Biochemist: A proline sits between a pair of leucines and a tyrosine in a loop of our target, a polyketide cyclase from a Deltaproteobacteria bacterium. What suits that surface?

The target sequence is: MSFSDYHFTTHWKIQAAPEAIYRVLKDGHRYQEWWKPAYVRTEKIGEKKVRALVRALLPYTLKFTTELIREQPPRELELRSTGELEGRGLWVLTPDEGATDVHFYWDVRANKRLLRWLSFLLKPVFKRNHDWVMRQGEPLLQEEVRRRGG

The starting minibinder, 89 residues long, is: NPEFERALRRFIRRWLVRRALRRGLFGGADDDESFRRALEAADDDDGASWAEYQERYPFLNLSALDEEDEEEFMRELAEFLRRWREEHQ

Folding the sequences together gives this model.
């Protein structure tokens, strides 16, 4: 396993039905509307493809494209990432007494020369950048689901 | 380590500002004034000031580096890390 390979797991608890959450998570091109400041720009570039610019704690902006490669609504949503982060992401939604446990599995490799060097020298900081992005996402997802009437 | 992370961010921000001056990237009538203001923003522990500057000056971002600048950045980063370890060990 390369030092530029990352395997992140995140758990959120969202007060909404899985169907409402799934619809928000599937609309990747709208992440710039609610998942701020982390998602700087999201642009639909194909039926199931979104180009993303994601801000990190360090002064750099990650560029990658996600493609929906498997959909099992309302429970699973699987993505493939290409670009500066290359690999796969999987959202898993499990109902729990009127709420939903949301797990996100993010298995990626840093694909740009500078990012590989940063990963080698600063791996704990890169993990913290990811955690910062995801910690913001939980309350923002909760708010967005409510705004959409879920 | 929050102290290290703050020091690292400040180092990176200052490096980007100095690079911008060396490359003539500010593009204004008064590069010295733009440089001084950006340097003050780089030293500000409150990230709001820096975020404003990155929006106005997109080149203040590691993602904007060409290959030559990336190599120079990595050399200076390695030196920063060496000095940090010496001063905090």
């Amino acid at each position: 396993m390369s030092f530029s390979d990352y395997h992140f797991t995140t758990h959120w608890k969202i007060q909404a039905a899985p169907e409402a959450i799934y619809r928000v998570l599937k609309d990747g091109h709208r992440y710039q509307e609610w998942w701020k400041p982390a998602y700087v720009r999201t642009e639909k570039i194909g039926e199931k493809k979104v180009r993303a610019l994601v801000r990190a704690l360090l002064p750099y902006t990650l560029k990658f494209t996600t493609e929906l490669i498997r959909e099992q609504p309302p429970r699973e949503l699987e993505l493939r990432s290409t670009g500066e982060l290359e690999g796969r992401g999987l959202w898993v939604l499990t109902p729990d007494e009127g709420a939903t446990d949301v797990h996100f599995y993010w298995d990626v490799r840093a694909n740009k020369r500078l990012l590989r060097w940063l990963s080698f020298l600063l791996k704990p900081v890169f993990k913290r950048n990811h955690d910062w992005v995801m910690r913001q996402g939980e309350p923002l997802l909760q708010e967005e689901v409510r705004r959409r009437g879920g | 380590n929050p102290e290290f992370e703050r020091a690292l961010r400040r180092f990176i921000r200052r490096w980007l500002v100095r690079r911008a001056l060396r490359r003539g990237l500010f593009g204004g009538a008064d590069d010295d004034e733009s440089f001084r203001r950006a340097l003050e923003a780089a030293d500000d522990d409150d990230g709001a000031s820096w975020a404003e500057y990155q929006e106005r000056y997109p080149f203040l971002n590691l993602s904007a580096l060409d290959e030559e600048d990336e190599e120079e950045f990595m050399r200076e980063l390695a030196e920063f890390l060496r000095r940090w370890r010496e001063e905090h060990q």

Structural biologist: Every structure and binding effect here is computed, not measured. Initially, binder helix 1 lies against target L58, P59, L122 and R128, a binder loop follows target P59 to T61, and helix 4 meets target R113, L114, W117 and L121. Each round mutates the best binder so far, the reference.

Biochemist: Give me a verdict on A51V+M74L: tighter, looser or the same?

Structural biologist: Tighter, by prediction, so this becomes the reference. In helix 4, L74 keeps methionine's packing against target L114 and W117 but loses L121. Position 51, in helix 3, has no steady target contact either way. The contacts don't explain the gain.

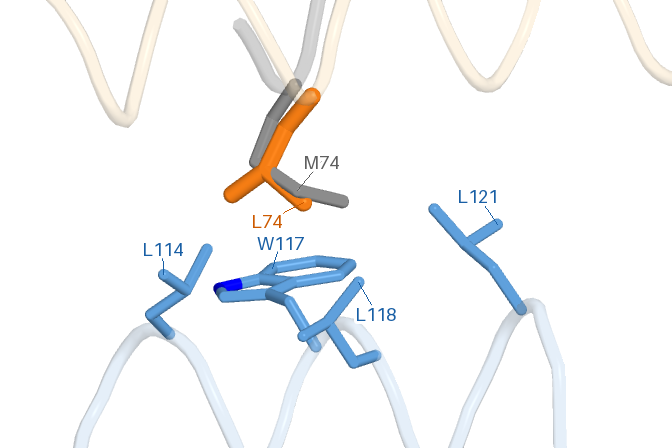
M74L beside target L114, W117, L118 and L121, with the old side chain gray, the new one orange and target residues blue. Dashes in these pictures mark polar contacts in a single prediction; the discussion ignores those that don't recur across predictions.

Biochemist: True or false: L62F+L74M binds less tightly than the reference.

Structural biologist: True, far less tightly in the prediction. Binder loop residue L62 had a backbone hydrogen bond to target P59 and leaned on Y60, while L74 met target L114 and W117. The variant cannot be placed reliably. Methionine was tolerated earlier, so I suspect the bulky phenylalanine.

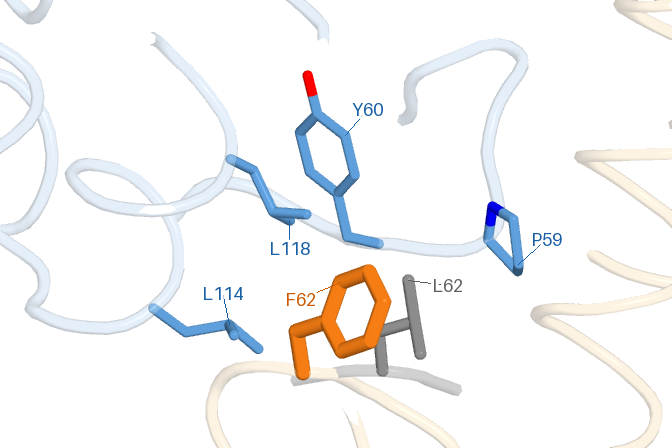
L62F with target P59, Y60, L114 and L118.

Biochemist: I'm thinking about Q54K+L77K. Worth it?

Structural biologist: Probably not; predicted binding falls sharply, with no dependable pose. Q54 in helix 3 lay against target R55 and P59, and L77 in helix 4 against target L121 and L122. Lysine could be unwelcome both beside arginine and among leucines.

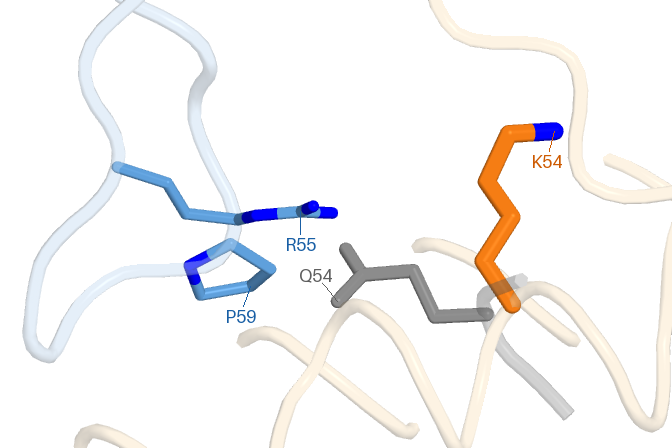
Q54K overlaid on the earlier pose, with target R55 and P59.

Biochemist: Does N61D weaken the interaction?

Structural biologist: No, the modelled interaction tightens, and D61 is kept. This loop residue retains its packing against target Y60 and its hydrogen bonds to target T61, now also packing against that threonine. Its negative charge adds a salt bridge to target R55, a plausible source of the gain.

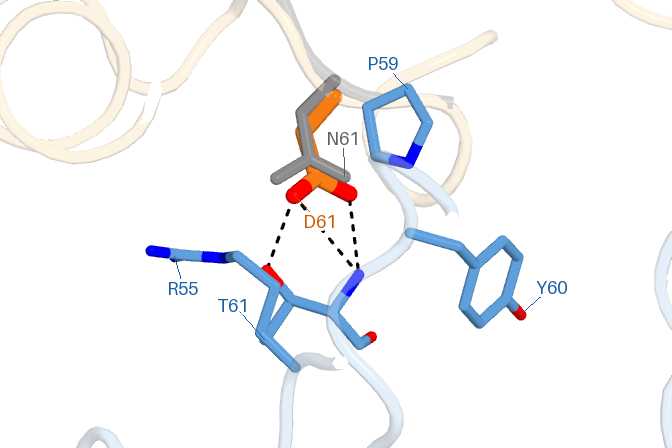
N61D with target R55, P59, Y60 and T61.

Biochemist: Tighter, looser or the same with R9L+L81R?

Structural biologist: About the same, as computed, so the reference stays. In helix 1, L9 touches target L58 as well as the L57 that arginine reached. Position 81, in helix 4, trades target L122 for F120 and L121. These extra contacts bring no evident benefit here.

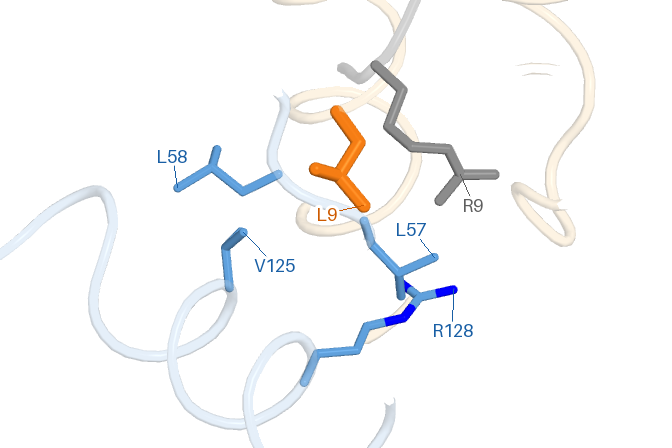
R9L with target L57, L58, V125 and R128.

Biochemist: True or false: L16A loosens binding.

Structural biologist: True, and the predicted loss is large. L16 in helix 1 rested on target P59; alanine makes no lasting contact, and the binder sits differently. Leucine's reach probably helps hold the orientation.

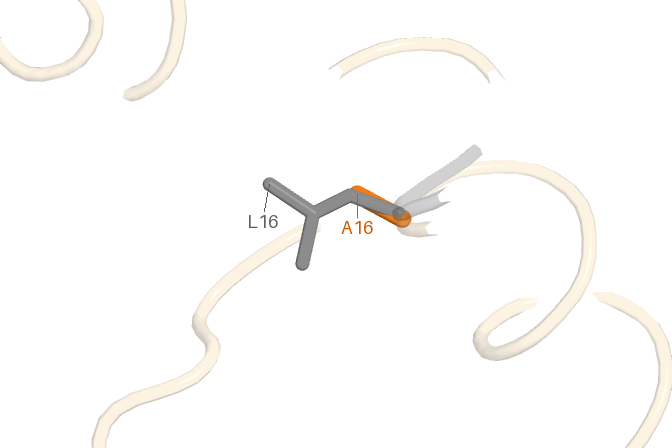
L16A, with the reference binder overlaid on the variant's pose.

Biochemist: Is E70F+L81Q worth making?

Structural biologist: Probably not; binding is expected to drop steeply. These helix 4 residues touched target L114 and L122, respectively, and no trustworthy arrangement emerges afterward. Losing either an acid near target R113 or leucine's hydrophobic contact could be responsible.

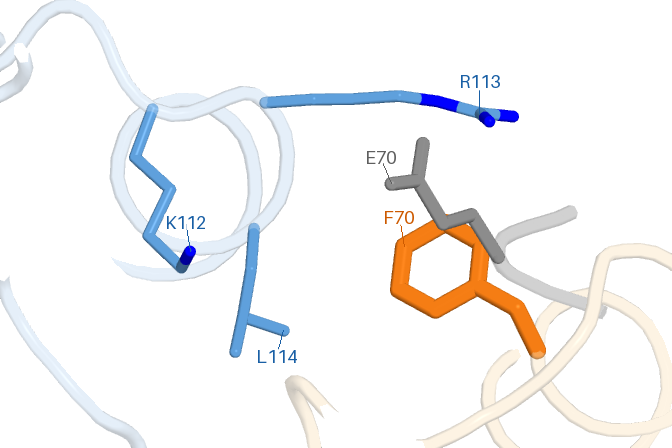
E70F with target K112, R113 and L114.

Biochemist: Does L16F+Q54E weaken the interaction?

Structural biologist: Yes, greatly, in the prediction. Binder L16 touched target P59 and binder Q54 touched target R55, but the variant's placement is uncertain. Glutamate beside arginine looks reasonable, so crowding by phenylalanine is conceivable, though the pair doesn't separate their effects.

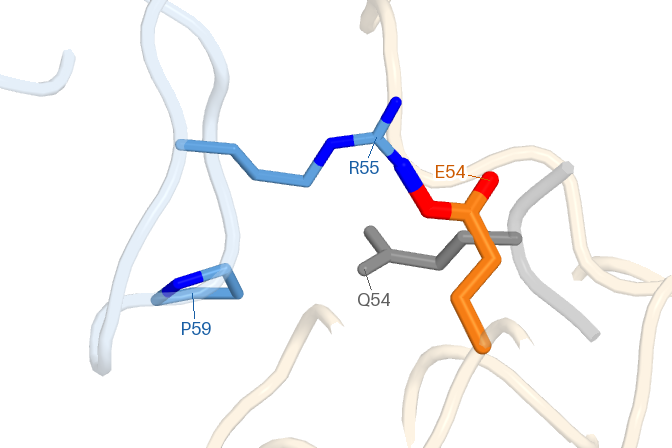
Q54E with target R55 and P59.

Biochemist: Your verdict on L8A+W50F?

Structural biologist: Tighter, as modelled, and both carry forward. In helix 1, A8 only grazes target L122 and V125, where leucine packed. In helix 3, F50 keeps tryptophan's contact with target P59. Binder F4, E5 and L62 gain target L122, V125 and L118, respectively, while binder L81 loses L122. Smaller side chains may let their neighbours settle closer.

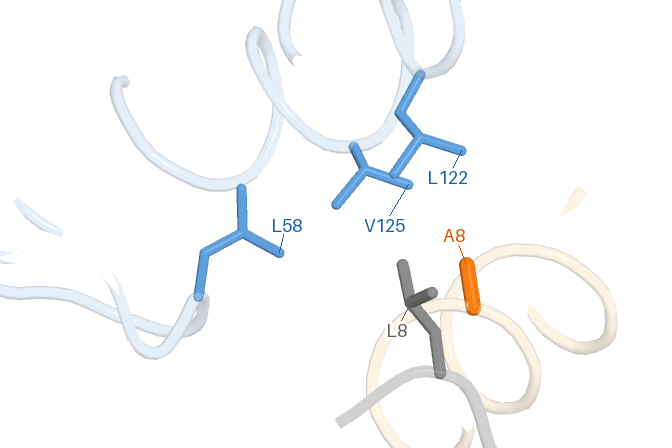
L8A with target L58, L122 and V125.

Biochemist: True or false: R9L+L81R, on this reference, binds less tightly.

Structural biologist: False; it is predicted to bind more tightly and becomes the reference. Binder L9 spans target L57, L58 and V125, where arginine met only L57. Binder R81 keeps leucine's packing against target L121 and adds a hydrogen bond to its backbone. Binder R13 gains one to target L57's backbone, although binder D61 loses its salt bridge. This pair was neutral before L8A+W50F, which may have made room for it.

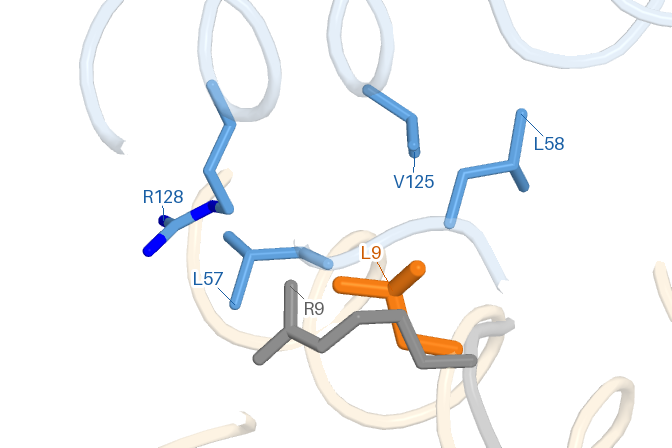
R9L beside target L57, L58, V125 and R128.

Biochemist: Would R13F be worthwhile?

Structural biologist: Probably not; computed binding falls a long way. In helix 1, R13 touched target P59 and hydrogen-bonded to the L57 backbone. Phenylalanine packs against target L58 and P59 but cannot supply that bond. The binder shifts, and its E5 loses packing against target V125 and R128, suggesting that arginine helps align the helix.

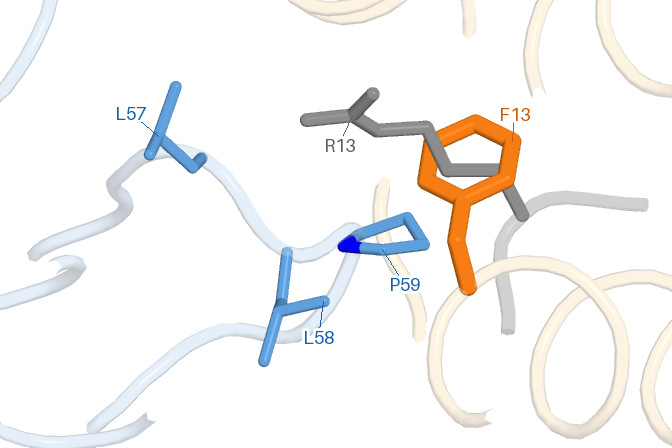
R13F with target L57, L58 and P59.

Biochemist: Does L9S+E55M weaken binding?

Structural biologist: Yes, a large loss is predicted. Binder S9 merely brushes target L58 and R128, giving up leucine's hydrophobic patch. In helix 3, E55 had a salt bridge to target R55, whereas methionine just skims target P37. Either loss could matter, and binder D61 regaining its bridge doesn't compensate.

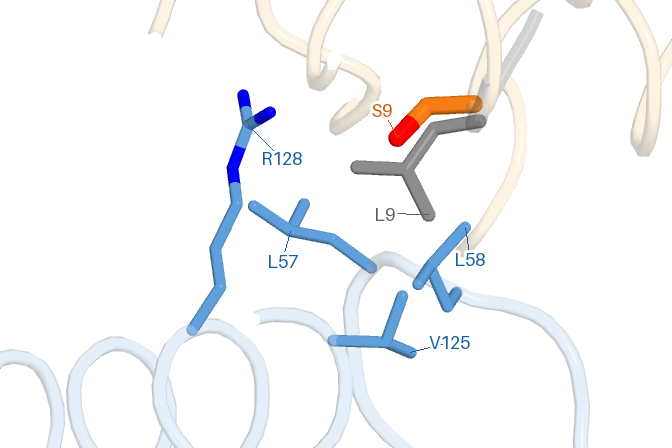
L9S with target L57, L58, V125 and R128.

Biochemist: And I12A+L62M: tighter, looser or the same?

Structural biologist: Much the same by prediction, so neither is kept. Position 12 in helix 1 still touches target P59. Binder M62 preserves the backbone bond and target Y60 contact, adding packing against target L58, P59 and L118. Binder F73 loses target L114 and L118, however, so gains and losses may cancel.

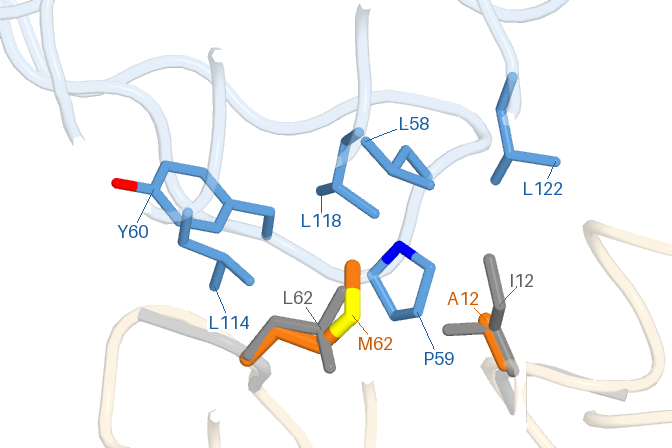
I12A+L62M with target L58, P59, Y60, L114, L118 and L122.

Biochemist: True or false: E5D+L60D binds less tightly than the reference.

Structural biologist: True, in the prediction. In helix 1, the shorter D5 keeps the salt bridge to target R128 but loses P124 and V125. Binder loop residue L60 scarcely reached target P59, and aspartate has no stable contact. Reduced reach or the loop's new charge could explain it.

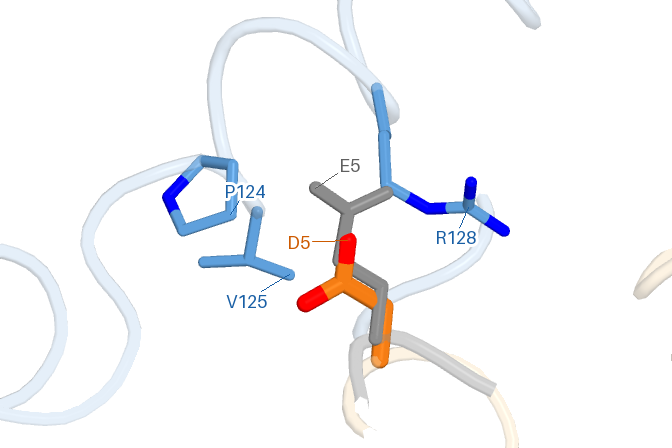
E5D with target P124, V125 and R128.

Biochemist: I'm considering P2M+E55P. Worth it?

Structural biologist: Probably not; expect much weaker binding. P2 in helix 1 lightly touched target R128, and binder E55 paired with target R55. Neither replacement holds a contact, and the binder moves. Besides removing a charge, proline may distort helix 3.

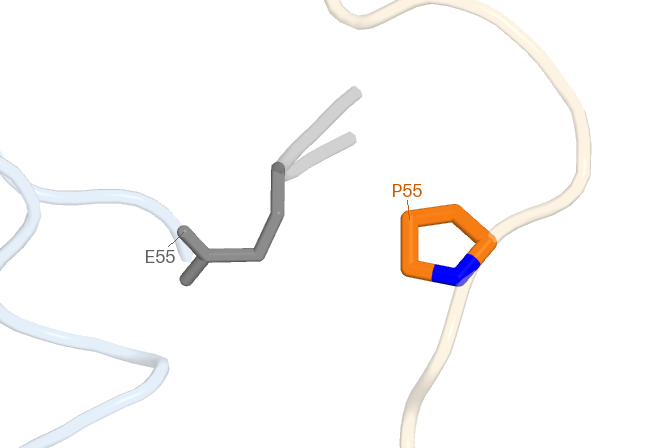
E55P, with the reference binder overlaid on the variant's pose.

Biochemist: Does L9W+L60Q weaken the interaction?

Structural biologist: Yes, severely, as modelled, leaving no convincing pose. Binder L9 fitted among target L57, L58 and V125, while binder L60 hardly met target P59. Tryptophan may be too large for that patch, though glutamine could contribute.

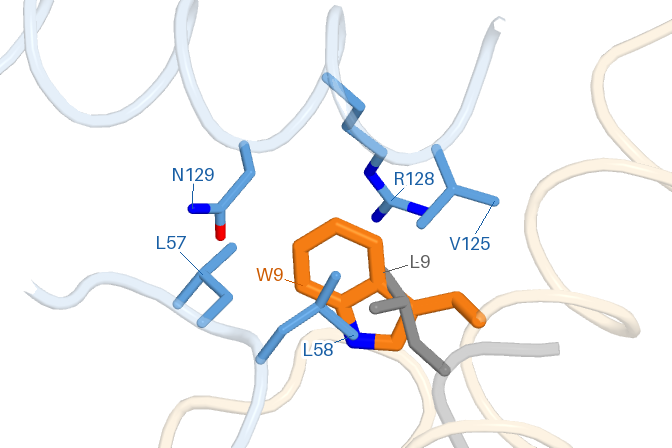
L9W with target L57, L58, V125, R128 and N129.

Biochemist: What's the verdict on G47E+V51I?

Structural biologist: Tighter, by prediction, and both helix 3 mutations are kept. Glycine only grazed target L57, whereas E47 forms a salt bridge with target R128. I51 retains valine's contacts with target P37 and A56 and reaches W132, which binder A48 now touches too. Charge pairing and fuller packing may both help, despite binder R13 losing its hydrogen bond.

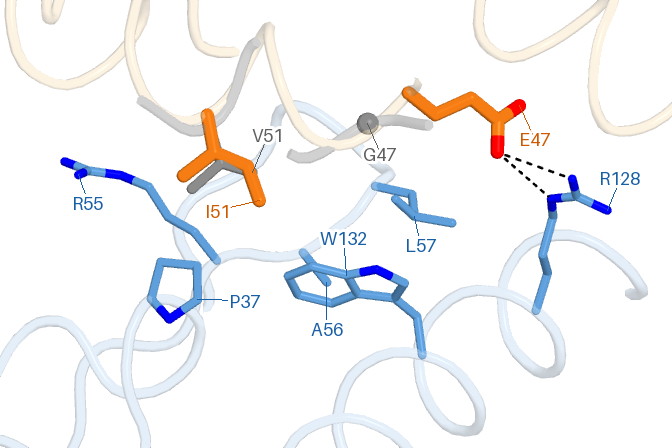
G47E+V51I with target P37, R55, A56, L57, R128 and W132.

Biochemist: True or false: E5L+Q54I loosens binding.

Structural biologist: True, by a wide predicted margin. Binder L5 still packs against target P124, V125 and R128 but cannot form glutamate's salt bridge. Binder I54 keeps target R55, adding a backbone hydrogen bond, but loses P59. The pose shifts, perhaps because either original residue helped anchor it.

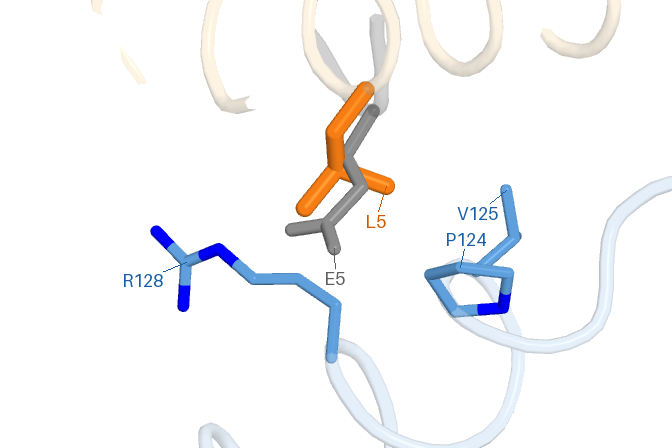
E5L with target P124, V125 and R128.

Biochemist: Which design comes out best overall?

Structural biologist: The one from the G47E+V51I round, with a confidently modelled interface and far better predicted binding than the start. It carries L8A+R9L+G47E+W50F+A51I+N61D+M74L+L81R.

Its sequence is: NPEFERAALRFIRRWLVRRALRRGLFGGADDDESFRRALEAADDDDEASFIEYQERYPFLDLSALDEEDEEEFLRELAEFRRRWREEHQ

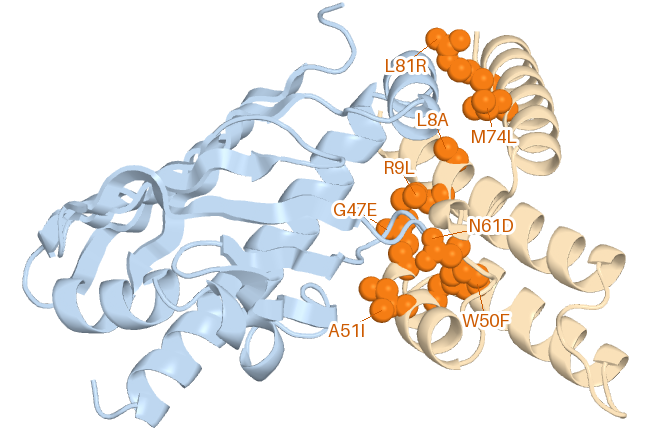
The whole final complex, with the target pale blue, the binder pale orange and side chains that differ from the start as orange spheres.

Biochemist: So what does this target want from a binder?

Structural biologist: The predictions favor well-fitted hydrophobic side chains around the target's L57 to Y60 loop. Binder L9 links its leucines to target V125, binder L16 and F50 cover P59, and leucine or methionine at binder position 62 lies against Y60 while bonding to the P59 backbone. Binder I51 reaches target W132, and binder F73, L74 and L77 cover the hydrophobic stretch from target L114 to L122. Alanine suffices at binder position 8.

Around that core, they favor polar partners: binder E5 and E47 for target R128, E70 for target R113, D61 for target T61, Q54 beside target R55, and R81 for the target's L121 backbone.

They disfavor alanine at binder position 16 and phenylalanine at 13. Less certainly, since these came in pairs, they argue against serine or tryptophan at 9, phenylalanine at 62, lysine at 77, and removing the acids at 5, 55 or 70. They also favor revisiting a neutral mutation once its neighbours have changed.